# Mutating a minibinder against an ABC transporter ATP-binding protein

The target is an ABC transporter ATP-binding protein from Methylophilaceae, possibly a single domain of it.

Target sequence: MPSVFLHDPPRPDAETFSLLAGRPVNAHTILARPGLMFDLSLLDNLFIATHLGHAPPNPVAIQQLDQLFMRCGAPIDWPSLAHSFPEQVSATERAKIWISRALLCNPRVLQLQRSDWPIGSLQAAQFQQAYAQQFPWRQLAWLEAHAEEEVIP

Starting binder sequence: MKEERLSISEYLKLLKKNPKVFEEFKSYLVNDDDFRDEFISAVNTGDHKELRKFFKIIFKIAKKEEKK

Folding the sequences together gives this model.
Amino acid sequence: MPSVFLHDPPRPDAETFSLLAGRPVNAHTILARPGLMFDLSLLDNLFIATHLGHAPPNPVAIQQLDQLFMRCGAPIDWPSLAHSFPEQVSATERAKIWISRALLCNPRVLQLQRSDWPIGSLQAAQFQQAYAQQFPWRQLAWLEAHAEEEVIP
Amino acid sequence: MKEERLSISEYLKLLKKNPKVFEEFKSYLVNDDDFRDEFISAVNTGDHKELRKFFKIIFKIAKKEEKK
Repeated sequence: MPSVFLHDPPRPDAETFSLLAGRPVNAHTILARPGLMFDLSLLDNLFIATHLGHAPPNPVAIQQLDQLFMRCGAPIDWPSLAHSFPEQVSATERAKIWISRALLCNPRVLQLQRSDWPIGSLQAAQFQQAYAQQFPWRQLAWLEAHAEEEVIP
Repeated sequence: MKEERLSISEYLKLLKKNPKVFEEFKSYLVNDDDFRDEFISAVNTGDHKELRKFFKIIFKIAKKEEKK
């Protein structure tokens, strides 16, 4: 186990990660799916569940999202989000948004389907490791494509 | 009547112009577990039709509360 966690400052309380009107959103399990609303900016998509596009969330939550994707080598381009729409960016950039949208709802378990995010095994492992480092009190569950579980001989 | 066809963007603009409706929506998200879970699910699965239904409902509720 990496000793880095023993020397890191305490992580912020999960309750401060995603707040609605100063109260924690208590979602236990969220399946993050790639559907973005095309008539909303990336920023409005990102904040729709927690702030209804009205105001940015707690700065700590933003810092933790930024840190997660920096750990993956794929930082979020925060200044562009208010002026970018889903059809104007790549599927990779859209994925950072729909994953972050789910994370802002403070899930104890984040579920991702591999078919929804067509990254290689290396990138998936890097995300898994970054997620575990950033959110040690949370879980990430990779779901198989629907065909695996729905095929009964 | 085209009120039922508002886009999510149009509803968000209405929320910004209607602080009482906005606060009511936030109150439901914080205090009503079923409402919150269904809304969060609709958002994170990208179910635009379900999202519009949530906005439509909250504006109806807010108008009734204003009469009281």

All structures and binding effects described here come from computation, not experiment.

## Leu12Lys/Asn31Leu

In the starting binder, our first incumbent, Leu12 on helix 1 rests against target Leu40, and Asn31 on helix 2 hydrogen-bonds to target Arg23.

Mutating both is predicted to be harmful. Lys12 only grazes target His51, and Leu31 finds no lasting partner. A charged side chain replaces a hydrophobic contact and a nonpolar one replaces a hydrogen bond, so either could be responsible.

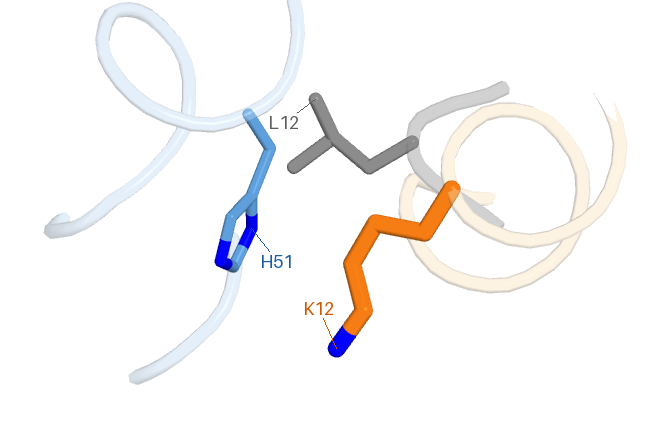
Leu12Lys near target His51, with the old binder laid onto the new pose; close-ups show old side chains in gray, new ones in orange and target residues in blue. Throughout, dashed lines are the polar contacts of just the one model drawn; only those that persist from model to model count as bonds in the text.

## Asn31Glu/Asn44Val

Binder Asn31 is paired here with Asn44 on helix 3, which contacts target Ile30 and Ala102. Asn44 also makes two hydrogen bonds, one to the Ala102 backbone and one, backbone to backbone, with target Arg33.

The predicted effect is harmful. Val44 keeps the packing and the Arg33 bond but has no polar side chain to offer Ala102. Glu31, despite its complementary charge, does not hold target Arg23. The lost hydrogen bonds probably outweigh the packing gained elsewhere.

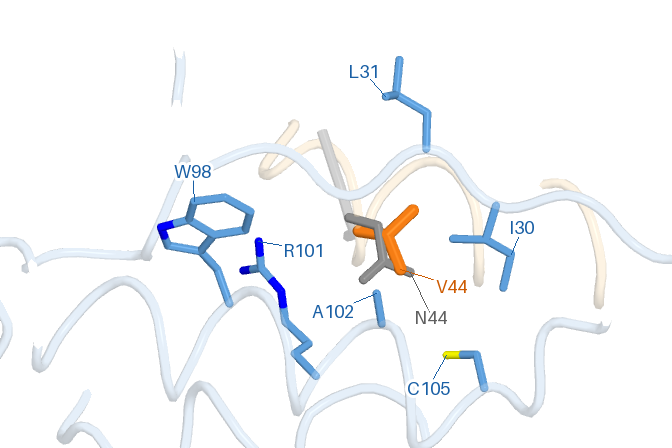
Asn44Val among target Ile30, Arg101, Ala102 and Cys105.

## Ile8Leu/His48Phe

Binder Ile8 on helix 1 lies against target Met37 and Leu40, while His48 on helix 4 meets the same methionine.

This pair is predicted to be harmful. Leu8 keeps both partners and adds a backbone hydrogen bond to target Asp39, and Phe48 extends to target Leu36. Although binder Arg36 leaves target Val25, the contacts do not readily explain the decline.

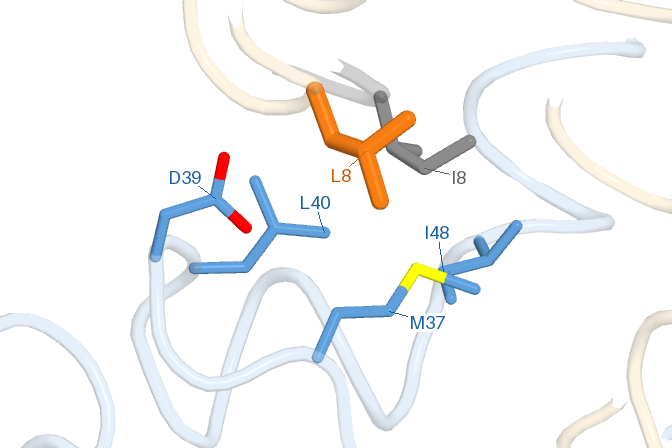
Ile8Leu with target Met37, Asp39, Leu40 and Ile48.

## Lys16Gln/Thr45Asp

Lys16, on the binder's first helix, touches target His54. Binder Thr45 sits against target Arg33.

Together the mutations are predicted to be harmful, and the incumbent stays. Gln16 still reaches His54, but Asp45 merely brushes target Arg33 and Gly35, and binder Phe39 loses target Ala49. An acid beside an arginine does not guarantee a salt bridge, and threonine's packing may be worth more here.

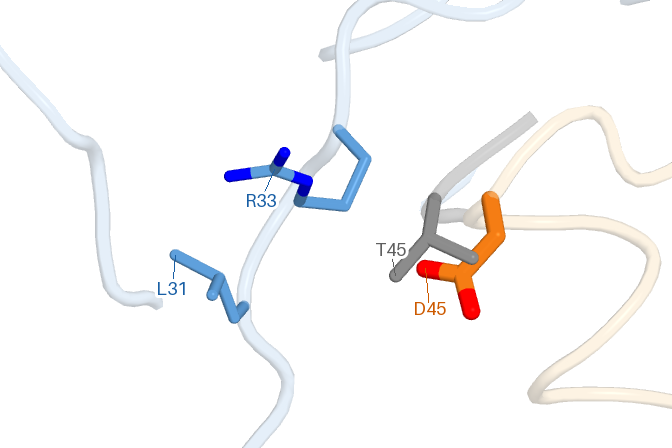
Thr45Asp beside target Leu31 and Arg33.

## Ser9Tyr/Asn44Tyr

Binder Ser9 nestles against target Asp39 and hydrogen-bonds to it through the backbone. Binder Asn44 links to the target backbone at Arg33 and Ala102.

The two tyrosines are predicted to be very harmful, leaving no reliable binding pose. Both original residues are small and approach the target closely, so a bulky ring may not fit at one or both sites.

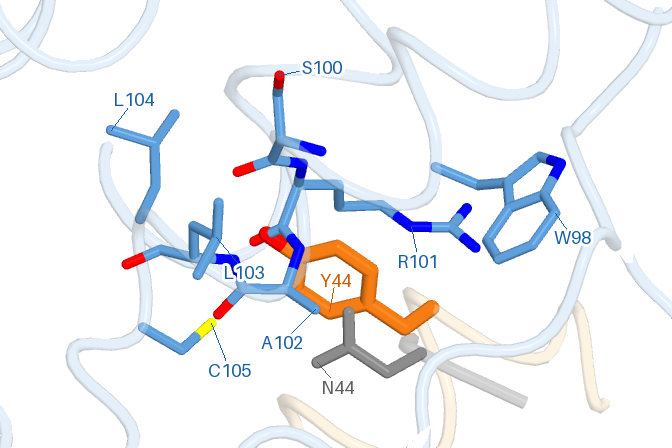
Asn44Tyr laid onto the incumbent's pose, near target Trp98, Arg101, Ala102 and Cys105.

## Asn44Glu/His48Phe

This design alters binder Asn44, which lies against target Ile30 and Ala102, and binder His48, which touches target Met37.

The prediction is again very harmful, and the binder cannot be placed with confidence. His48Phe has already appeared without disrupting the pose, which casts suspicion on Glu44. Glutamate is longer than asparagine, carries a charge, and cannot donate a hydrogen bond to a backbone carbonyl.

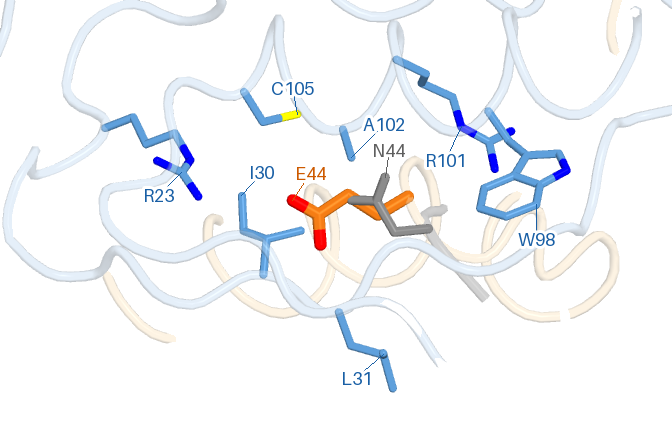
Asn44Glu with target Ile30, Arg101, Ala102 and Cys105.

## Ser9Tyr/Arg36Ser

Binder Ser9 adjoins target Asp39, and binder Arg36 on helix 3 leans on target Val25.

Changing them is predicted to be severely harmful, with no trustworthy pose emerging. Other designs lose the Val25 contact yet still dock, whereas both designs with Tyr9 lack a dependable pose. Crowding at position 9 is the likelier cause, though tyrosine is never tested alone.

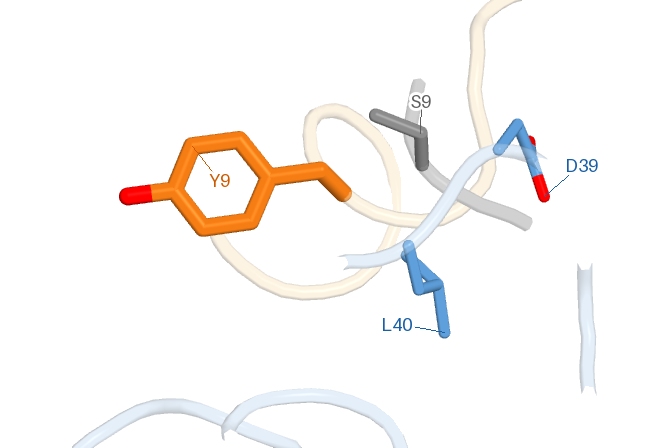
Ser9Tyr laid onto the incumbent's pose, beside target Asp39 and Leu40.

## Val30Ile/Phe39Met

Val30 on binder helix 2 contacts target Leu20 and Arg23. Phe39 on helix 3 covers target Ala49 and Leu52.

These swaps are predicted to be harmless, but bring no gain and are not kept. Ile30 retains only Arg23, and Met39 only Leu52. Both remain hydrophobic, which may be why the thinner packing is tolerated.

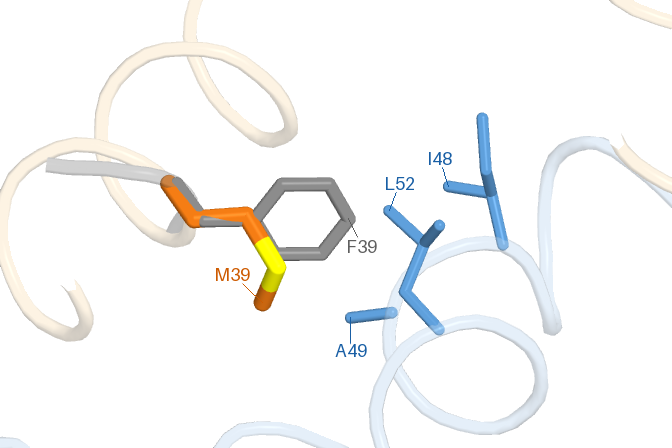
Phe39Met facing target Ile48, Ala49 and Leu52.

## Phe22Met/Asn44Tyr

Binder Phe22 on helix 2 lies over target Leu52 and His54, while binder Asn44 makes its two hydrogen bonds to the target backbone.

A very harmful effect is predicted, and the binder has no convincing position on the target. Tyr44 has now accompanied this result with two different partner mutations, suggesting that the site beside target Ala102 cannot accommodate the ring.

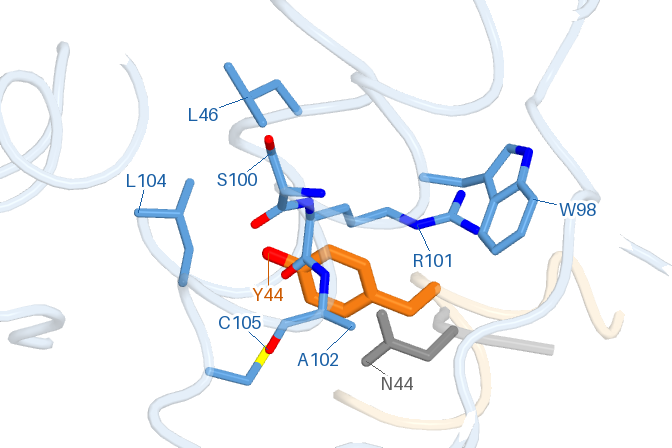
Asn44Tyr laid onto the incumbent's pose, among target Trp98, Arg101, Ala102 and Cys105.

## Glu23Asp/Phe39Trp

Glu23 on binder helix 2 has no persistent contact with the target. Binder Phe39 rests on target Ala49 and Leu52.

The combination is predicted to be helpful and becomes the incumbent, carrying both mutations forward. Trp39 keeps both partners, adds target Ile48 and hydrogen-bonds to the Ala49 backbone. Binder Leu12 also reaches Ile48, and binder Lys16 forms a salt bridge with target Asp44. Since Asp23 stays out of contact, the likelier contributor is tryptophan, which combines a broad hydrophobic face with an NH donor.

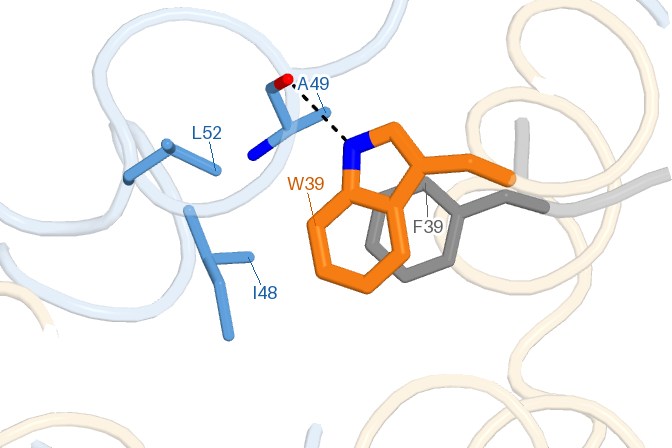
Phe39Trp against target Ile48, Ala49 and Leu52.

## Ile8Val/Leu29Phe

In the new incumbent, binder Ile8 touches target Met37 and Leu40 and makes a backbone hydrogen bond to target Asp39. Leu29 on helix 2 contacts target Leu20 and Leu52.

This design's predicted effect is harmful. The shorter Val8 holds only Met37, while Phe29 just skims target Ala21, Ala49 and Leu52. Valine may lack the reach, and a rigid ring may fit less snugly than leucine.

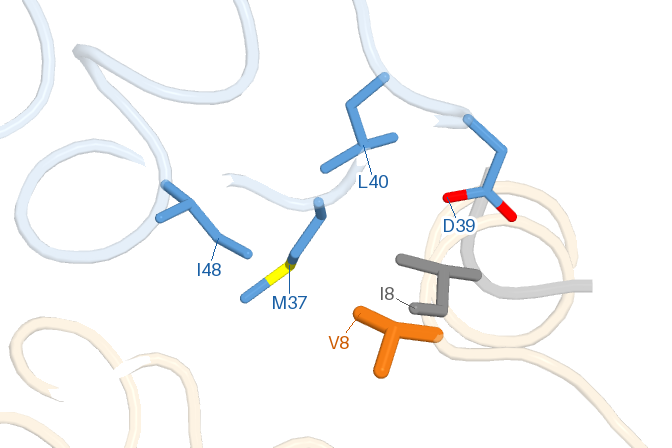
Ile8Val near target Met37, Asp39, Leu40 and Ile48.

## Lys16Ser/Leu29Tyr

Binder Lys16 pairs with target Asp44 and touches Gly53. Binder Leu29 spans target Leu20 and Leu52.

Replacing them is predicted to be harmful. Ser16 loses its hold on the target. Tyr29 keeps Leu20 and hydrogen-bonds to the target Ala49 backbone, but gives up Leu52, and binder Ile8 loosens too. Both rings tried at position 29 weaken the Leu52 contact, hinting that an aliphatic shape suits it better.

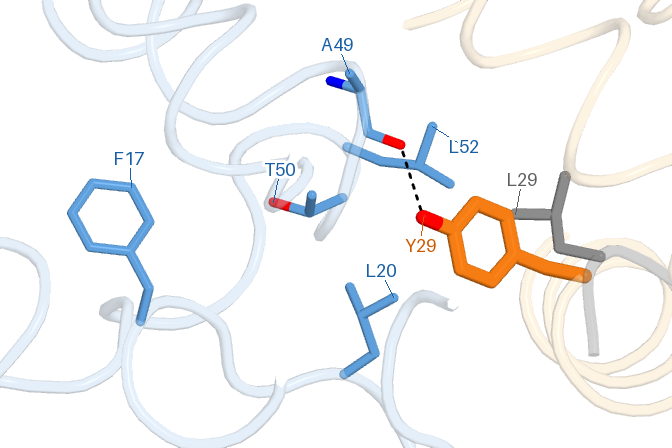
Leu29Tyr among target Leu20, Ala49 and Leu52.

## Asp37Ser/Trp39Phe

On binder helix 3, Asp37 only brushes target Ala27, whereas Trp39 engages target Ile48, Ala49 and Leu52.

Restoring phenylalanine alongside Ser37 is predicted to be harmful. Ser37 makes no stable contact, and Phe39 retains just Ala49, without the hydrogen bond. The helix 1 contacts that arrived with tryptophan also disappear. Because Asp23 is still present, this supports Trp39 as the source of the earlier gain, although Asp37Ser prevents a clean test.

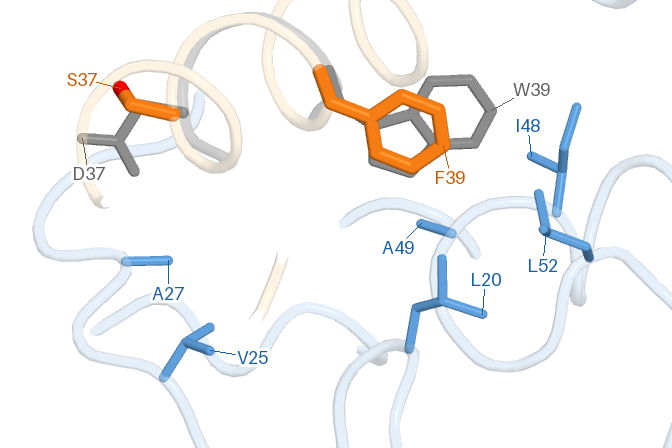
Trp39Phe and Asp37Ser with target Ala27, Ile48, Ala49 and Leu52.

## Asp33Glu/Thr45Pro

Both positions belong to binder helix 3. Asp33 has no regular target partner, and Thr45 lies against target Arg33.

The outcome is predicted to be very harmful. Glu33 grazes target His28 and Pro45 still touches Arg33, but the pose shifts and binder Asn44 loses its backbone bond to Arg33. Proline lacks a backbone NH and restricts the conformation of the preceding residue, so it plausibly distorts this anchor.

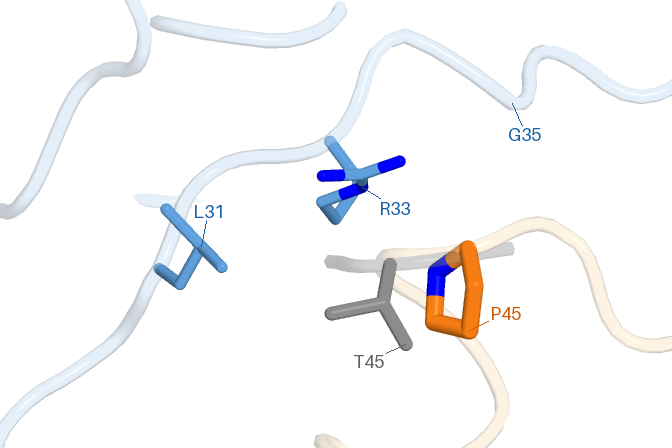
Thr45Pro beside target Leu31, Arg33 and Gly35.

## Phe22Leu/Phe25Met

These two rings on binder helix 2 both meet target Leu52, and Phe22 also touches target His54.

Removing both is predicted to be harmful. Leu22 and Met25 keep the same partners, although the salt bridge from binder Lys16 to target Asp44 disappears. Smaller side chains may cover Leu52 less well or support the binder's core less firmly, but the contacts alone do not settle the cause.

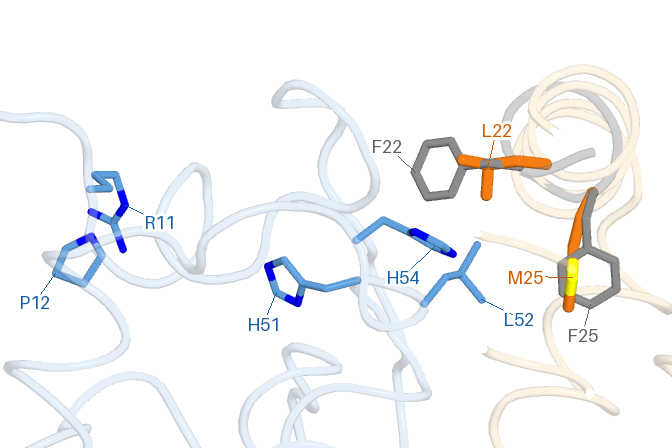
Phe22Leu and Phe25Met around target His51, Leu52 and His54.

## Ser9Ala/Leu51Thr

Binder Ser9 makes a backbone hydrogen bond to target Asp39, and Leu51 on helix 4 contacts target Met37.

This pair is predicted to be helpful, and both mutations enter the incumbent. Ala9 keeps the bond and also fits against Asp39, while Thr51 retains Met37. Binder His48 now touches Met37 and hydrogen-bonds to the target Gly35 backbone, and binder Lys26 reaches target Ala21. The Lys16 salt bridge is lost. Smaller side chains may let the binder seat more closely, and alanine favors helices, but neither mutation can take sole credit.

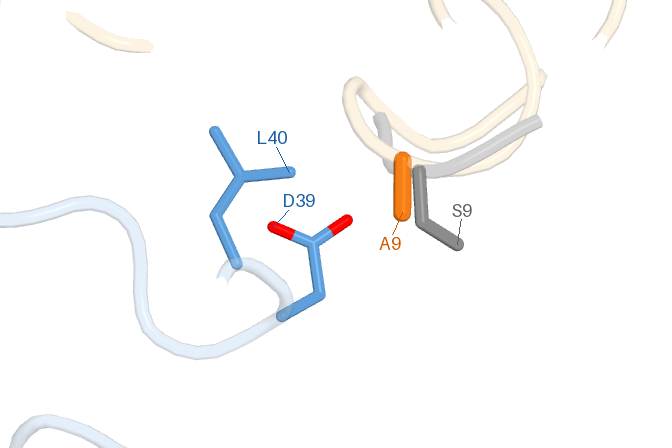
Ser9Ala beside target Asp39 and Leu40.

## Leu15Ile/Lys16Arg

On binder helix 1, Leu15 contacts target Leu52, while Lys16 now only skims target Gly53 and His54.

These conservative changes are predicted to be harmful. Ile15 keeps Leu52, and Arg16 gains a salt bridge to target Asp44 and a hydrogen bond to the Gly53 backbone. However, binder Ser7 and Ala9 both release target Asp39. The grip at the start of the helix may matter more than the new polar contacts.

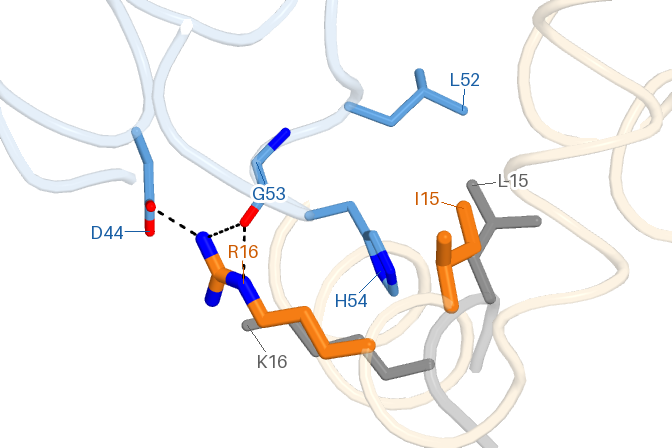
Leu15Ile and Lys16Arg with target Asp44, Leu52, Gly53 and His54.

## Lys16Arg/Phe22Ala

Binder Lys16 lightly touches target Gly53 and His54, and binder Phe22 contacts target Leu20, Leu52 and His54.

The net effect is predicted to be harmless, and the incumbent is retained. Arg16 again bonds to target Asp44 and Gly53, this time without the loss at Asp39, which points toward Ile15 as the earlier problem. Ala22 hardly reaches Leu52, though binder Lys26 now does. The new contacts may offset the missing ring.

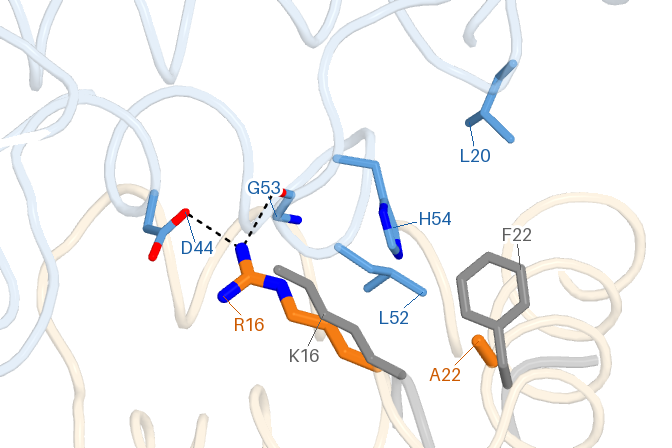
Lys16Arg and Phe22Ala with target Leu20, Asp44, Leu52, Gly53 and His54.

## What the predictions favor

The best design carries Ser9Ala/Glu23Asp/Phe39Trp/Leu51Thr. It is predicted to be far better than the start, with a confidently modelled interface.

Final binder sequence: MKEERLSIAEYLKLLKKNPKVFDEFKSYLVNDDDFRDEWISAVNTGDHKETRKFFKIIFKIAKKEEKK

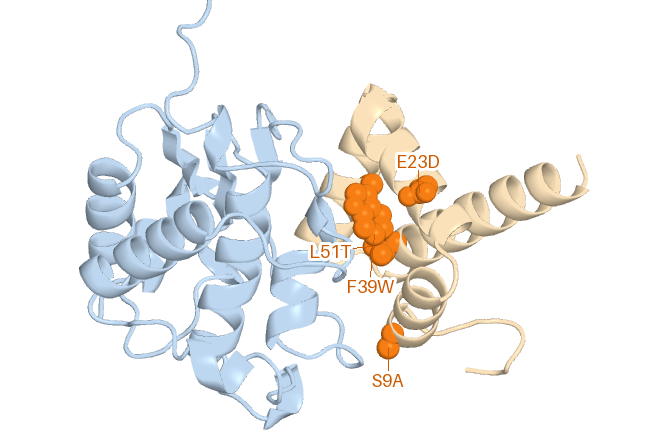
The final complex, with the target in pale blue, the binder in pale orange and the mutated side chains as orange spheres.

The predictions favor hydrophobic cover for target Ile48, Ala49 and Leu52. Tryptophan is the preferred residue tried at binder position 39, where it also bonds to the target backbone. Binder Leu12, Leu15, Phe22, Phe25 and Leu29 join it around Leu52. Designs with lysine at 12 or rings at 29 fare worse, while Phe22 appears dispensable when Arg16 is present.

Binder helix 3 supplies a second anchor. Ile40 meets target Ile30 and Cys105, Val43 bonds through the backbone to target Arg101, and Asn44 links to target Arg33 and Ala102. The predictions favor keeping the compact, neutral amide at 44 and threonine at 45, and especially avoiding tyrosine or glutamate at 44 and proline at 45.

Near target Asp39, they favor binder Ser7 as a hydrogen-bond partner and a small residue at 9, such as alanine, with tyrosine best avoided. Binder Ile8, His48 and Thr51 surround target Met37. Since these mutations were all tested in pairs, each preference remains an inference. Overall, the predictions favor close fit and preserved backbone hydrogen bonds over extra salt bridges.